Editing a minibinder against a DUF304 domain protein

Our target was a DUF304 domain-containing protein from Rubrobacteraceae, possibly one domain of a larger chain: MPSSFMSLPFWIPRGLSVVDGIARVYESDLVLEFEVRESLFRIGTREVVIPFEEIESVALRRRGFLRNVLLFSTRRLHPASSIPGSRAGQFELYVTSEHKNKAREVESLLAYGLARRDLSGMREALSPRRRNLRPDDPT

We started from this 70-residue minibinder: MSFAEAFRLFLRGFREYARRDKKRADEFAGQRPPEEREDYRSHFRGRIIPQFFRWLPAFFRLYRFLRRAA

Co-folded model of the target and the binder:
Amino acid sequence: MPSSFMSLPFWIPRGLSVVDGIARVYESDLVLEFEVRESLFRIGTREVVIPFEEIESVALRRRGFLRNVLLFSTRRLHPASSIPGSRAGQFELYVTSEHKNKAREVESLLAYGLARRDLSGMREALSPRRRNLRPDDPT
Amino acid sequence: MSFAEAFRLFLRGFREYARRDKKRADEFAGQRPPEEREDYRSHFRGRIIPQFFRWLPAFFRLYRFLRRAA
Repeated sequence: MPSSFMSLPFWIPRGLSVVDGIARVYESDLVLEFEVRESLFRIGTREVVIPFEEIESVALRRRGFLRNVLLFSTRRLHPASSIPGSRAGQFELYVTSEHKNKAREVESLLAYGLARRDLSGMREALSPRRRNLRPDDPT
Repeated sequence: MSFAEAFRLFLRGFREYARRDKKRADEFAGQRPPEEREDYRSHFRGRIIPQFFRWLPAFFRLYRFLRRAA
């Protein structure tokens, strides 16, 4: 895995309990690793990989005392469906106040990655039409 | 049962939950790369407080309900 990623611990409230995890931001993907209760006596871990092209938005919001939340929306329902508490392609990662600045950095990295993705898609869409309008290109 | 007795049972229950939760968190943190371990431990210390405040209203609702039923 690349060495230039950022990692951020998070939790997701589930009733009176929580699901703990770590979010890792890579060049083109968001990877969530979190705990999953596999049985009464066993807790495993799960990874969910969300490519940046599936992320529609990310926003950091304050949700009360000592609670900061990264709010995600995905373009399709499937990438988020295995994340606890997800609804209609949306999910939330709670972050402690101690890591609020790191959560802002994650928000910024994702916003930059989404912008790069959109620009790459825009260049690809324009390049074939532009190439067709340049008949003097050498063969 | 008095409020004080009920609240002491609640505190005892939460303390036991938190002790087990800490053991799990320490095991998970030990599986992390060294650069992530202290962040994860500080995460646990930081989230246990909101977790207590999530339990607290539930306790008051339960106590009120039981007192009314008695």

The site lay mostly on the target's strands. It offered nonpolar surface at Pro9, Trp11, Pro13, Val18 and Ile22, acidic groups at Asp20 and Glu35, and loops carrying Leu16, Leu66, Glu98 and His99. The binder faced it with two helices joined by a loop. Every structure and outcome here was computed, and none was measured. A script chose the edits, and each design was compared with the baseline, the best design up to that point.

With E36Y and R47Q, predicted recognition of the target was far poorer. On the binder's second helix, Glu36 had hydrogen-bonded to target Ser7, leaned on Ile22 and paired with the target's Arg24. Binder Arg47 had lain against target Trp11 and Val18 and formed a salt bridge with Asp20. The new design found no reliable placement. Removing those charges plausibly mattered, but we could not divide the blame.

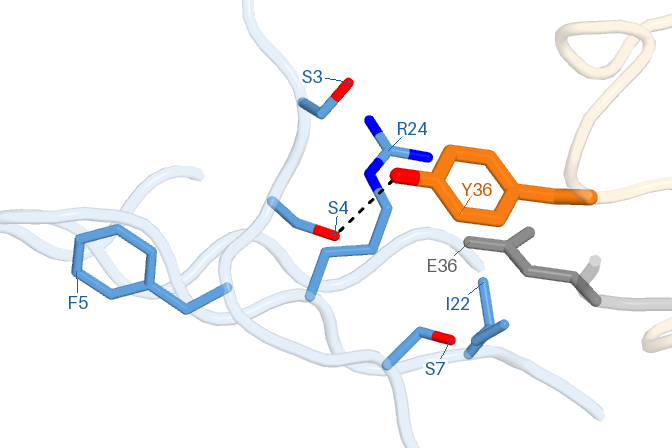
E36Y beside target Ser7, Ile22 and Arg24, with the old side chain gray, the new one orange and the target's residues blue. These views use one predicted model apiece and draw its polar contacts as dashes; the discussion ignores those that don't recur across predictions.

Once E36S and R54Q were introduced, the modelled interaction weakened sharply. Binder Arg54, farther along the same helix, had rested on target Pro13 and hydrogen-bonded to the Gly15 backbone, though it sat near the like charge of Arg67. Again no trustworthy pose emerged. Serine was probably too short to replace Glu36, but either edit could have contributed.

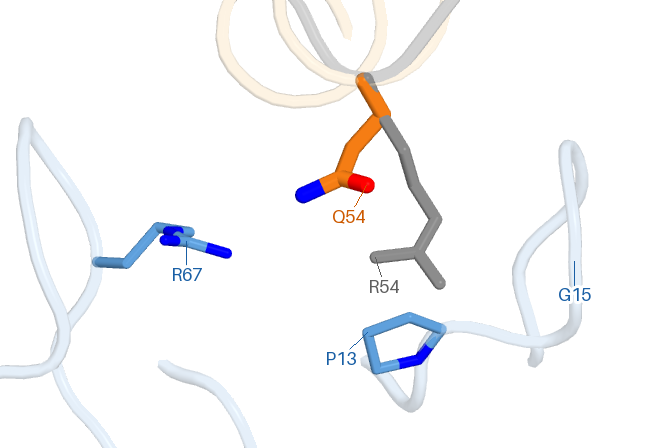
R54Q, laid onto the earlier design's pose, near target Pro13, Gly15 and Arg67.

The gentler pair E36Q and D39H lowered predicted affinity. Binder Gln36 only grazed its former partners. His39 gave up the salt bridge that Asp39 had made with target Lys102 and merely brushed Pro9 and His99. Since glutamine nearly matches glutamate in shape, this suggested that the acidic charges counted, though they were removed together.

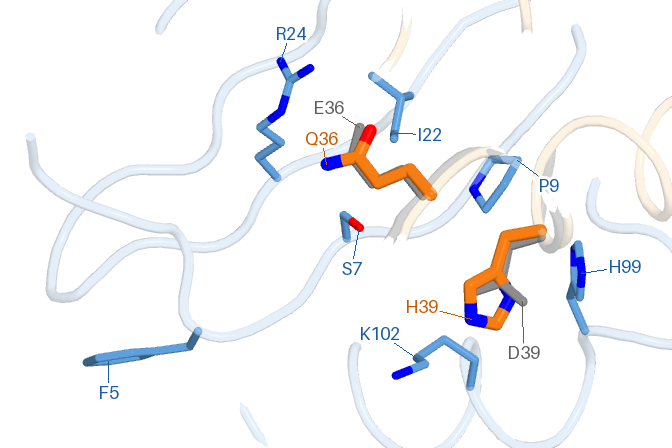
E36Q and D39H among target Ser7, Pro9, Ile22, Arg24, His99 and Lys102.

Against the target, the design with D39T and Q51E was predicted to do worse than the baseline. Binder Thr39 settled on target Pro9 but lost the Lys102 salt bridge. Binder Gln51 had hydrogen-bonded to the target's Leu16 backbone, whereas Glu51 bonded to Trp11 and lay against Val18. The new contacts apparently did not repay the losses, and a charge beside nonpolar surface may have been costly.

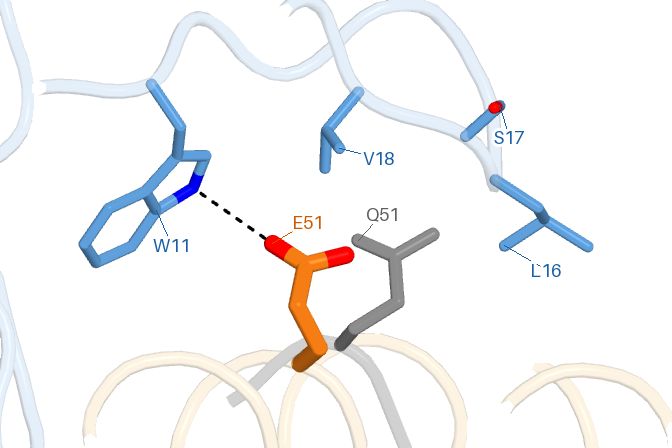
Q51E with target Trp11, Leu16, Ser17 and Val18.

Next came W55F, which made no real difference to predicted complex formation. Near the far end of the binder's interface, Trp55 had both covered target Leu16 and hydrogen-bonded to its backbone. Phenylalanine kept only the nonpolar contact, so that bond seemed dispensable. The baseline kept its tryptophan.

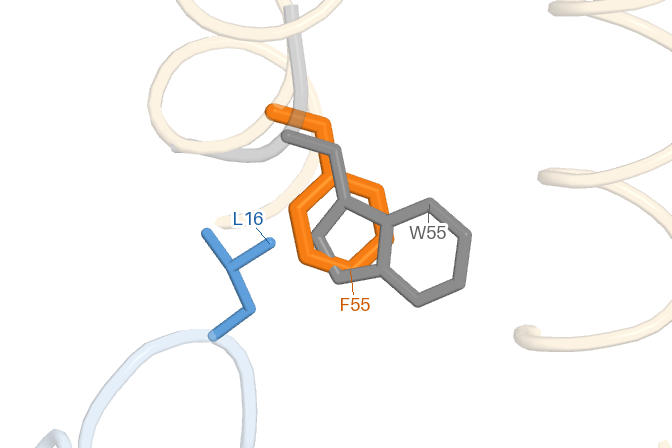
W55F next to target Leu16.

In the Y40W design, computed recognition was much poorer. Binder Tyr40 had sat against target Asp20 and Ile22, in the middle of the site. Trp40 held no lasting contact, and the whole binder shifted, taking its Arg24 off target Ile43. The larger ring system probably did not fit the original arrangement.

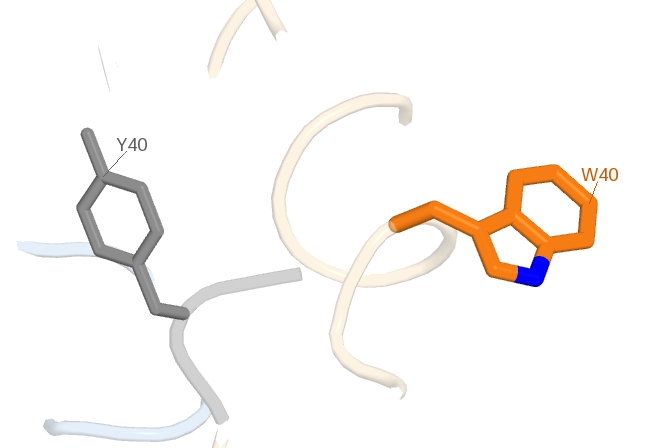
Y40W with the old binder laid onto the new pose, where no target residue is near enough to be drawn.

When R24K and E36F went in, the predicted interaction weakened. On the binder's first helix, Lys24 preserved the arginine's salt bridges to target Asp20 and Glu35 and its contact with Ile43. Phe36, however, scarcely reached target Ser7 and could not pair with the target's Arg24. Binder His43 also lost its hydrogen bond to the target's Phe10 backbone. The contacts pointed toward position 36, without proving it.

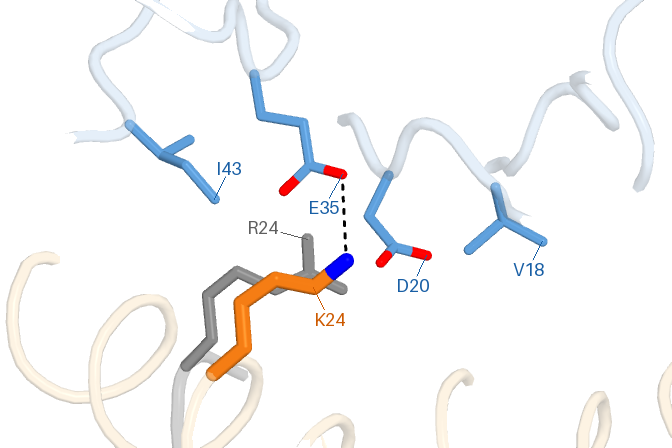
R24K with target Val18, Asp20, Glu35 and Ile43.

The small edit I49V left predicted affinity about where it was. Binder Ile49 had leaned on Leu66 in a target loop, and the shorter valine hardly reached it. That peripheral contact appeared to contribute little, and the edit was not kept.

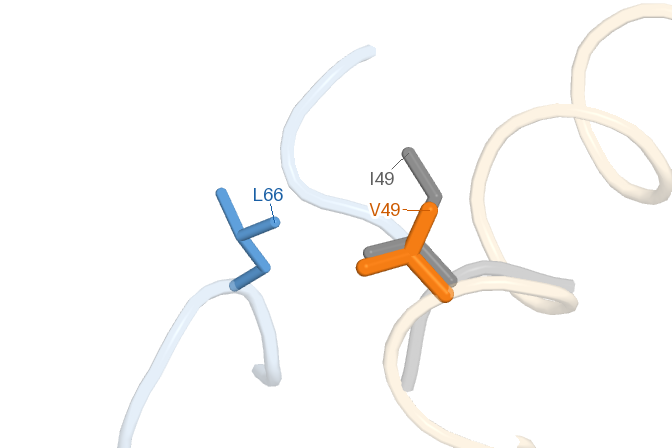
I49V beside target Leu66.

The design with R47H and A58G performed far below the baseline in the prediction. Binder His47 still met target Trp11 but lost Val18 and the Asp20 salt bridge, and the binder's Arg24 let go of Asp20 too. Binder Ala58 had only skimmed target Leu16, and Gly58 made no stable contact. A short, mostly neutral histidine seemed a poor substitute for arginine, although glycine could also have loosened the helix.

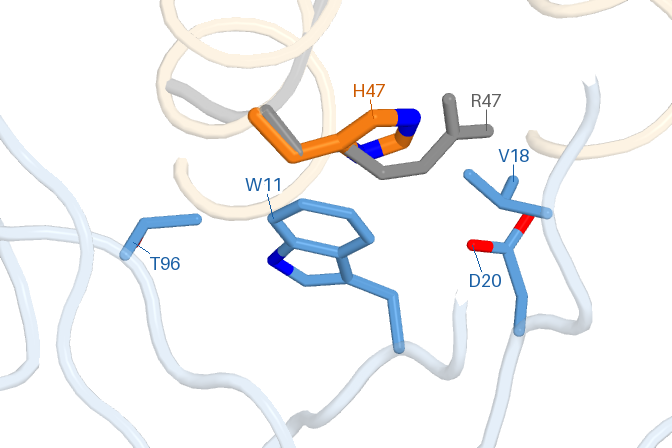
R47H with target Trp11, Val18, Asp20 and Thr96.

Then came S42R, and the modelled consequence for the complex was a gain. Binder Ser42 had hydrogen-bonded to target His99. The longer, positive Arg42 lay along Glu98 and formed a salt bridge with it, while binder Asp39 took over the bond to His99. Binder Arg54 also gained contact with target Trp11, though Glu36 lost its bond to Ser7. Any of the new contacts might have helped. This became the baseline.

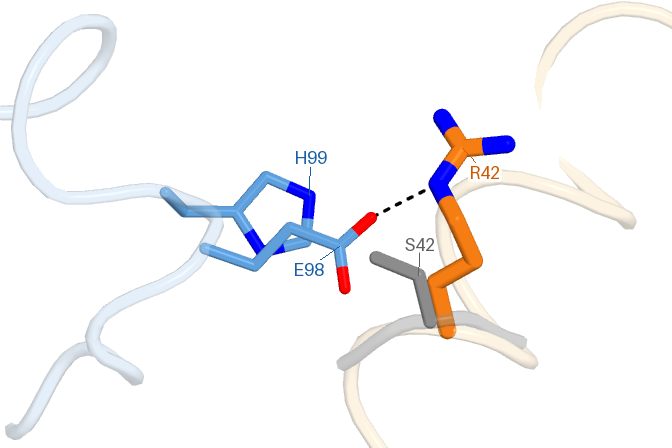
S42R beside target Glu98 and His99.

With F28W and H43K, predicted recognition was far poorer. Phe28, on the binder's first helix, had nestled among target Gly21, Ile22, Phe34, Glu35 and Thr45. His43, on the second, had covered target Pro9, Phe10 and Trp11, hydrogen-bonding to the Phe10 backbone and to Asp20. No dependable pose remained. Tryptophan may have been too bulky, and lysine lacks histidine's flat ring and bonding geometry, but neither was tested alone.

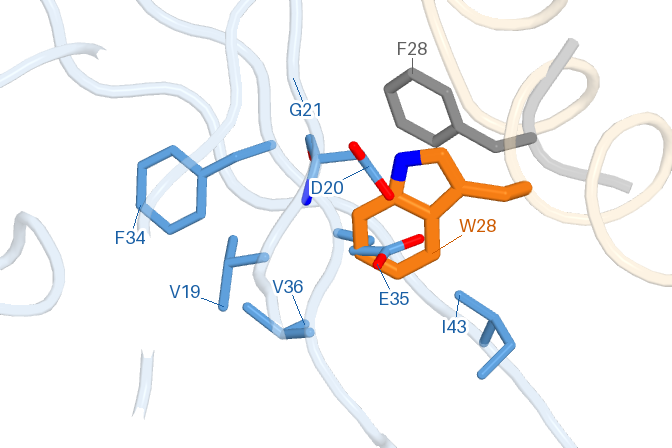
F28W, laid onto the earlier design's pose, near target Asp20, Gly21, Phe34, Glu35 and Ile43.

After E36P and R54S, the computed interaction weakened. Binder Pro36 gave up target Ile22 and the salt bridge to the target's Arg24. Binder Ser54 only brushed target Leu16, where arginine had spanned Trp11 and Pro13 and bonded to the Gly15 and Ser17 backbones. Both edits withdrew side chains from the surface, which probably explained the decline.

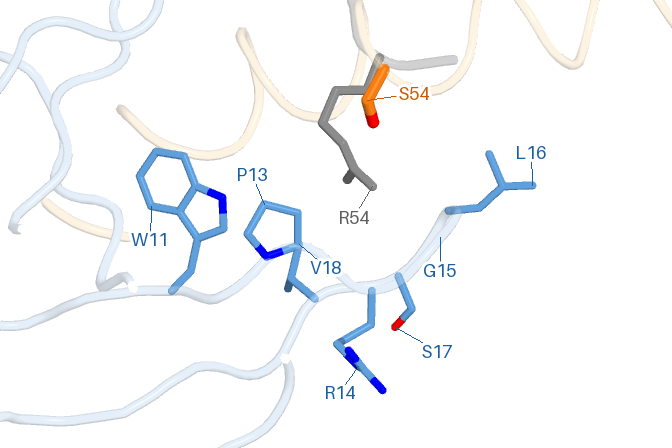
R54S with target Trp11, Pro13, Gly15, Leu16 and Ser17.

The pair Y40F and Q51V improved predicted affinity. Binder Phe40, lacking the hydroxyl, stayed on target Asp20 but left Ile22, and binder Phe28 gained contact with Asp20. Val51 traded glutamine's hydrogen bond to the target's Leu16 backbone for nonpolar contact with Trp11. A small hydrophobic group may have suited that ring better than the glutamate tried earlier, though the credit could not be split. Both edits entered the baseline.

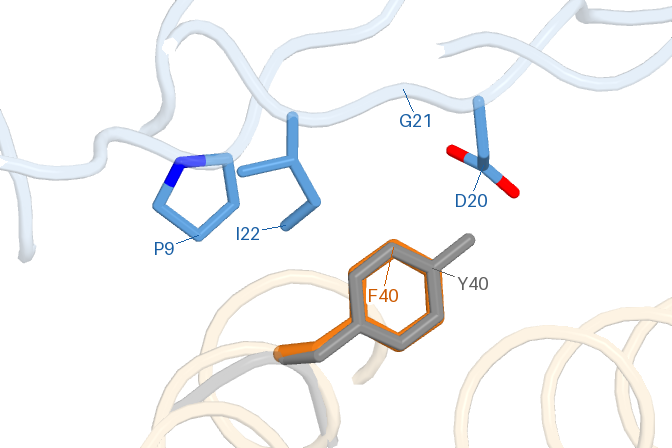
Y40F with target Pro9, Asp20, Gly21 and Ile22.

The design with R32L and P57R was predicted to outperform that baseline. In the binder's loop, Arg32 had paired with target Glu33 but sat close to the target's positive Arg24. Leu32 gave up both the attraction and the repulsion and settled on Ile22. Binder position 57 made no consistent contact before or after, yet removing a proline might have steadied the second helix. Either could have helped, and both were carried forward.

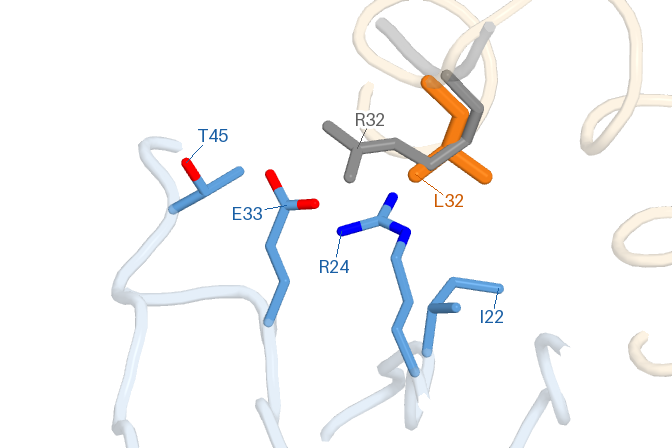
R32L with target Ile22, Arg24, Glu33 and Thr45.

We then came to R42A, which brought no appreciable change in the predicted complex. Binder Ala42 hardly touched target Glu98, so the salt bridge was gone, and binder Phe53 lost contact with target Phe65. The bridge therefore seemed unnecessary by this stage, and the contacts did not settle why S42R had helped. Arg42 stayed in the baseline.

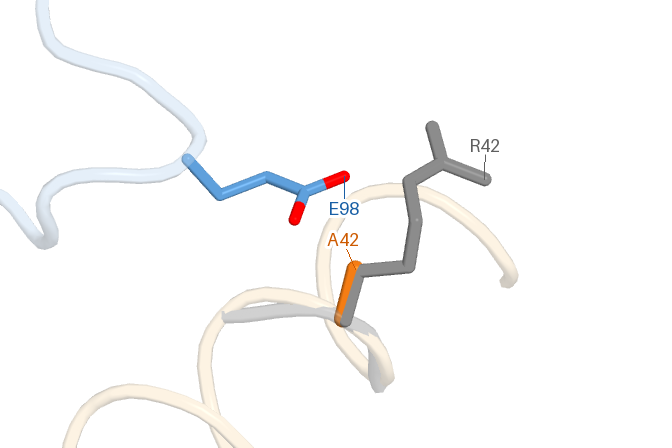
R42A next to target Glu98.

In the design with I49P and R54M, predicted recognition was intact. Binder Pro49 only grazed target Leu66, but neighbouring Pro50 picked up that contact. Met54 still lay across target Trp11 and Pro13, shedding both the Gly15 hydrogen bond and the like charge near Arg67. A long side chain seemed enough here, even uncharged. Neither edit was kept.

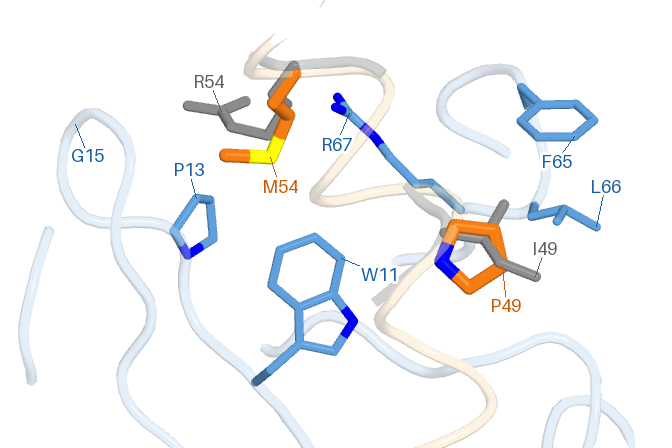
R54M and I49P with target Trp11, Pro13, Gly15, Phe65, Leu66 and Arg67.

Once F40W was introduced, the modelled interaction weakened. Binder Trp40 reached target Pro9 and Gly21 as well as Asp20, which Phe40 had already covered. But on the binder's first helix, Glu27 lost its hold on target Ile43, and Phe28 came off Asp20. As with Y40W, extra bulk seemed to disturb contacts elsewhere, so Phe40 stayed.

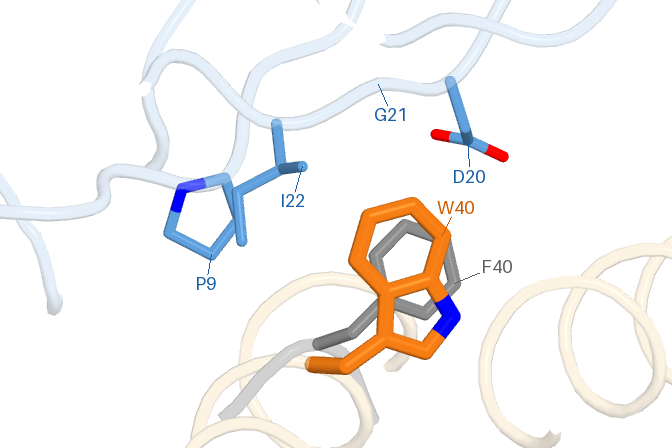
F40W with target Pro9, Asp20, Gly21 and Ile22.

The best design overall carried R32L, Y40F, S42R, Q51V and P57R. It was predicted to bind far better than the starting design, with a confidently modelled interface: MSFAEAFRLFLRGFREYARRDKKRADEFAGQLPPEEREDFRRHFRGRIIPVFFRWLRAFFRLYRFLRRAA

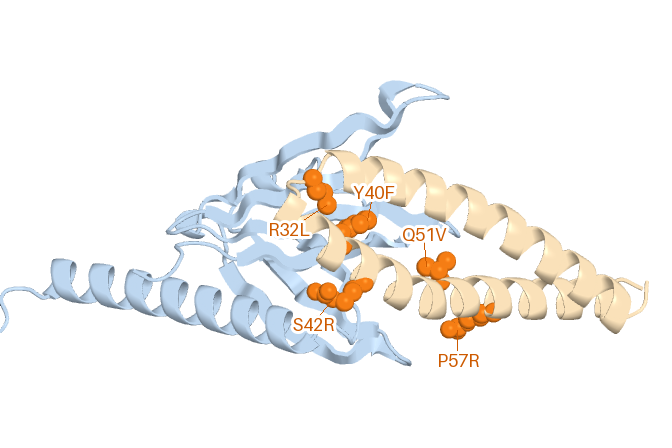
The whole final complex, with the target pale blue, the binder pale orange and the side chains that differ from the start as orange spheres.

So what did this target want? The predictions favored a core built on binder His43 and Arg47, each covering target Trp11 and bonding to Asp20, with phenylalanine at binder positions 28 and 40 lying on the strands nearby. They favored acidic residues at binder positions 36 and 39, facing the target's Arg24 and Lys102, and retained a basic residue at 24, facing Glu35. Nonpolar side chains appeared to suit position 32, on target Ile22, and position 51, on Trp11, while position 54 seemed to need enough length to span Trp11 and Pro13. Most of these preferences came from paired edits and remained inferences.

The edges were more forgiving. Binder position 42 accepted arginine or alanine, 49 accepted smaller residues, and 55 accepted phenylalanine. The clearest thing to avoid was tryptophan at 40, predicted to weaken binding as a lone edit on both baselines where it was tried. The predictions also disfavored every design that replaced Glu36, Asp39, Arg47, or Phe28 together with His43.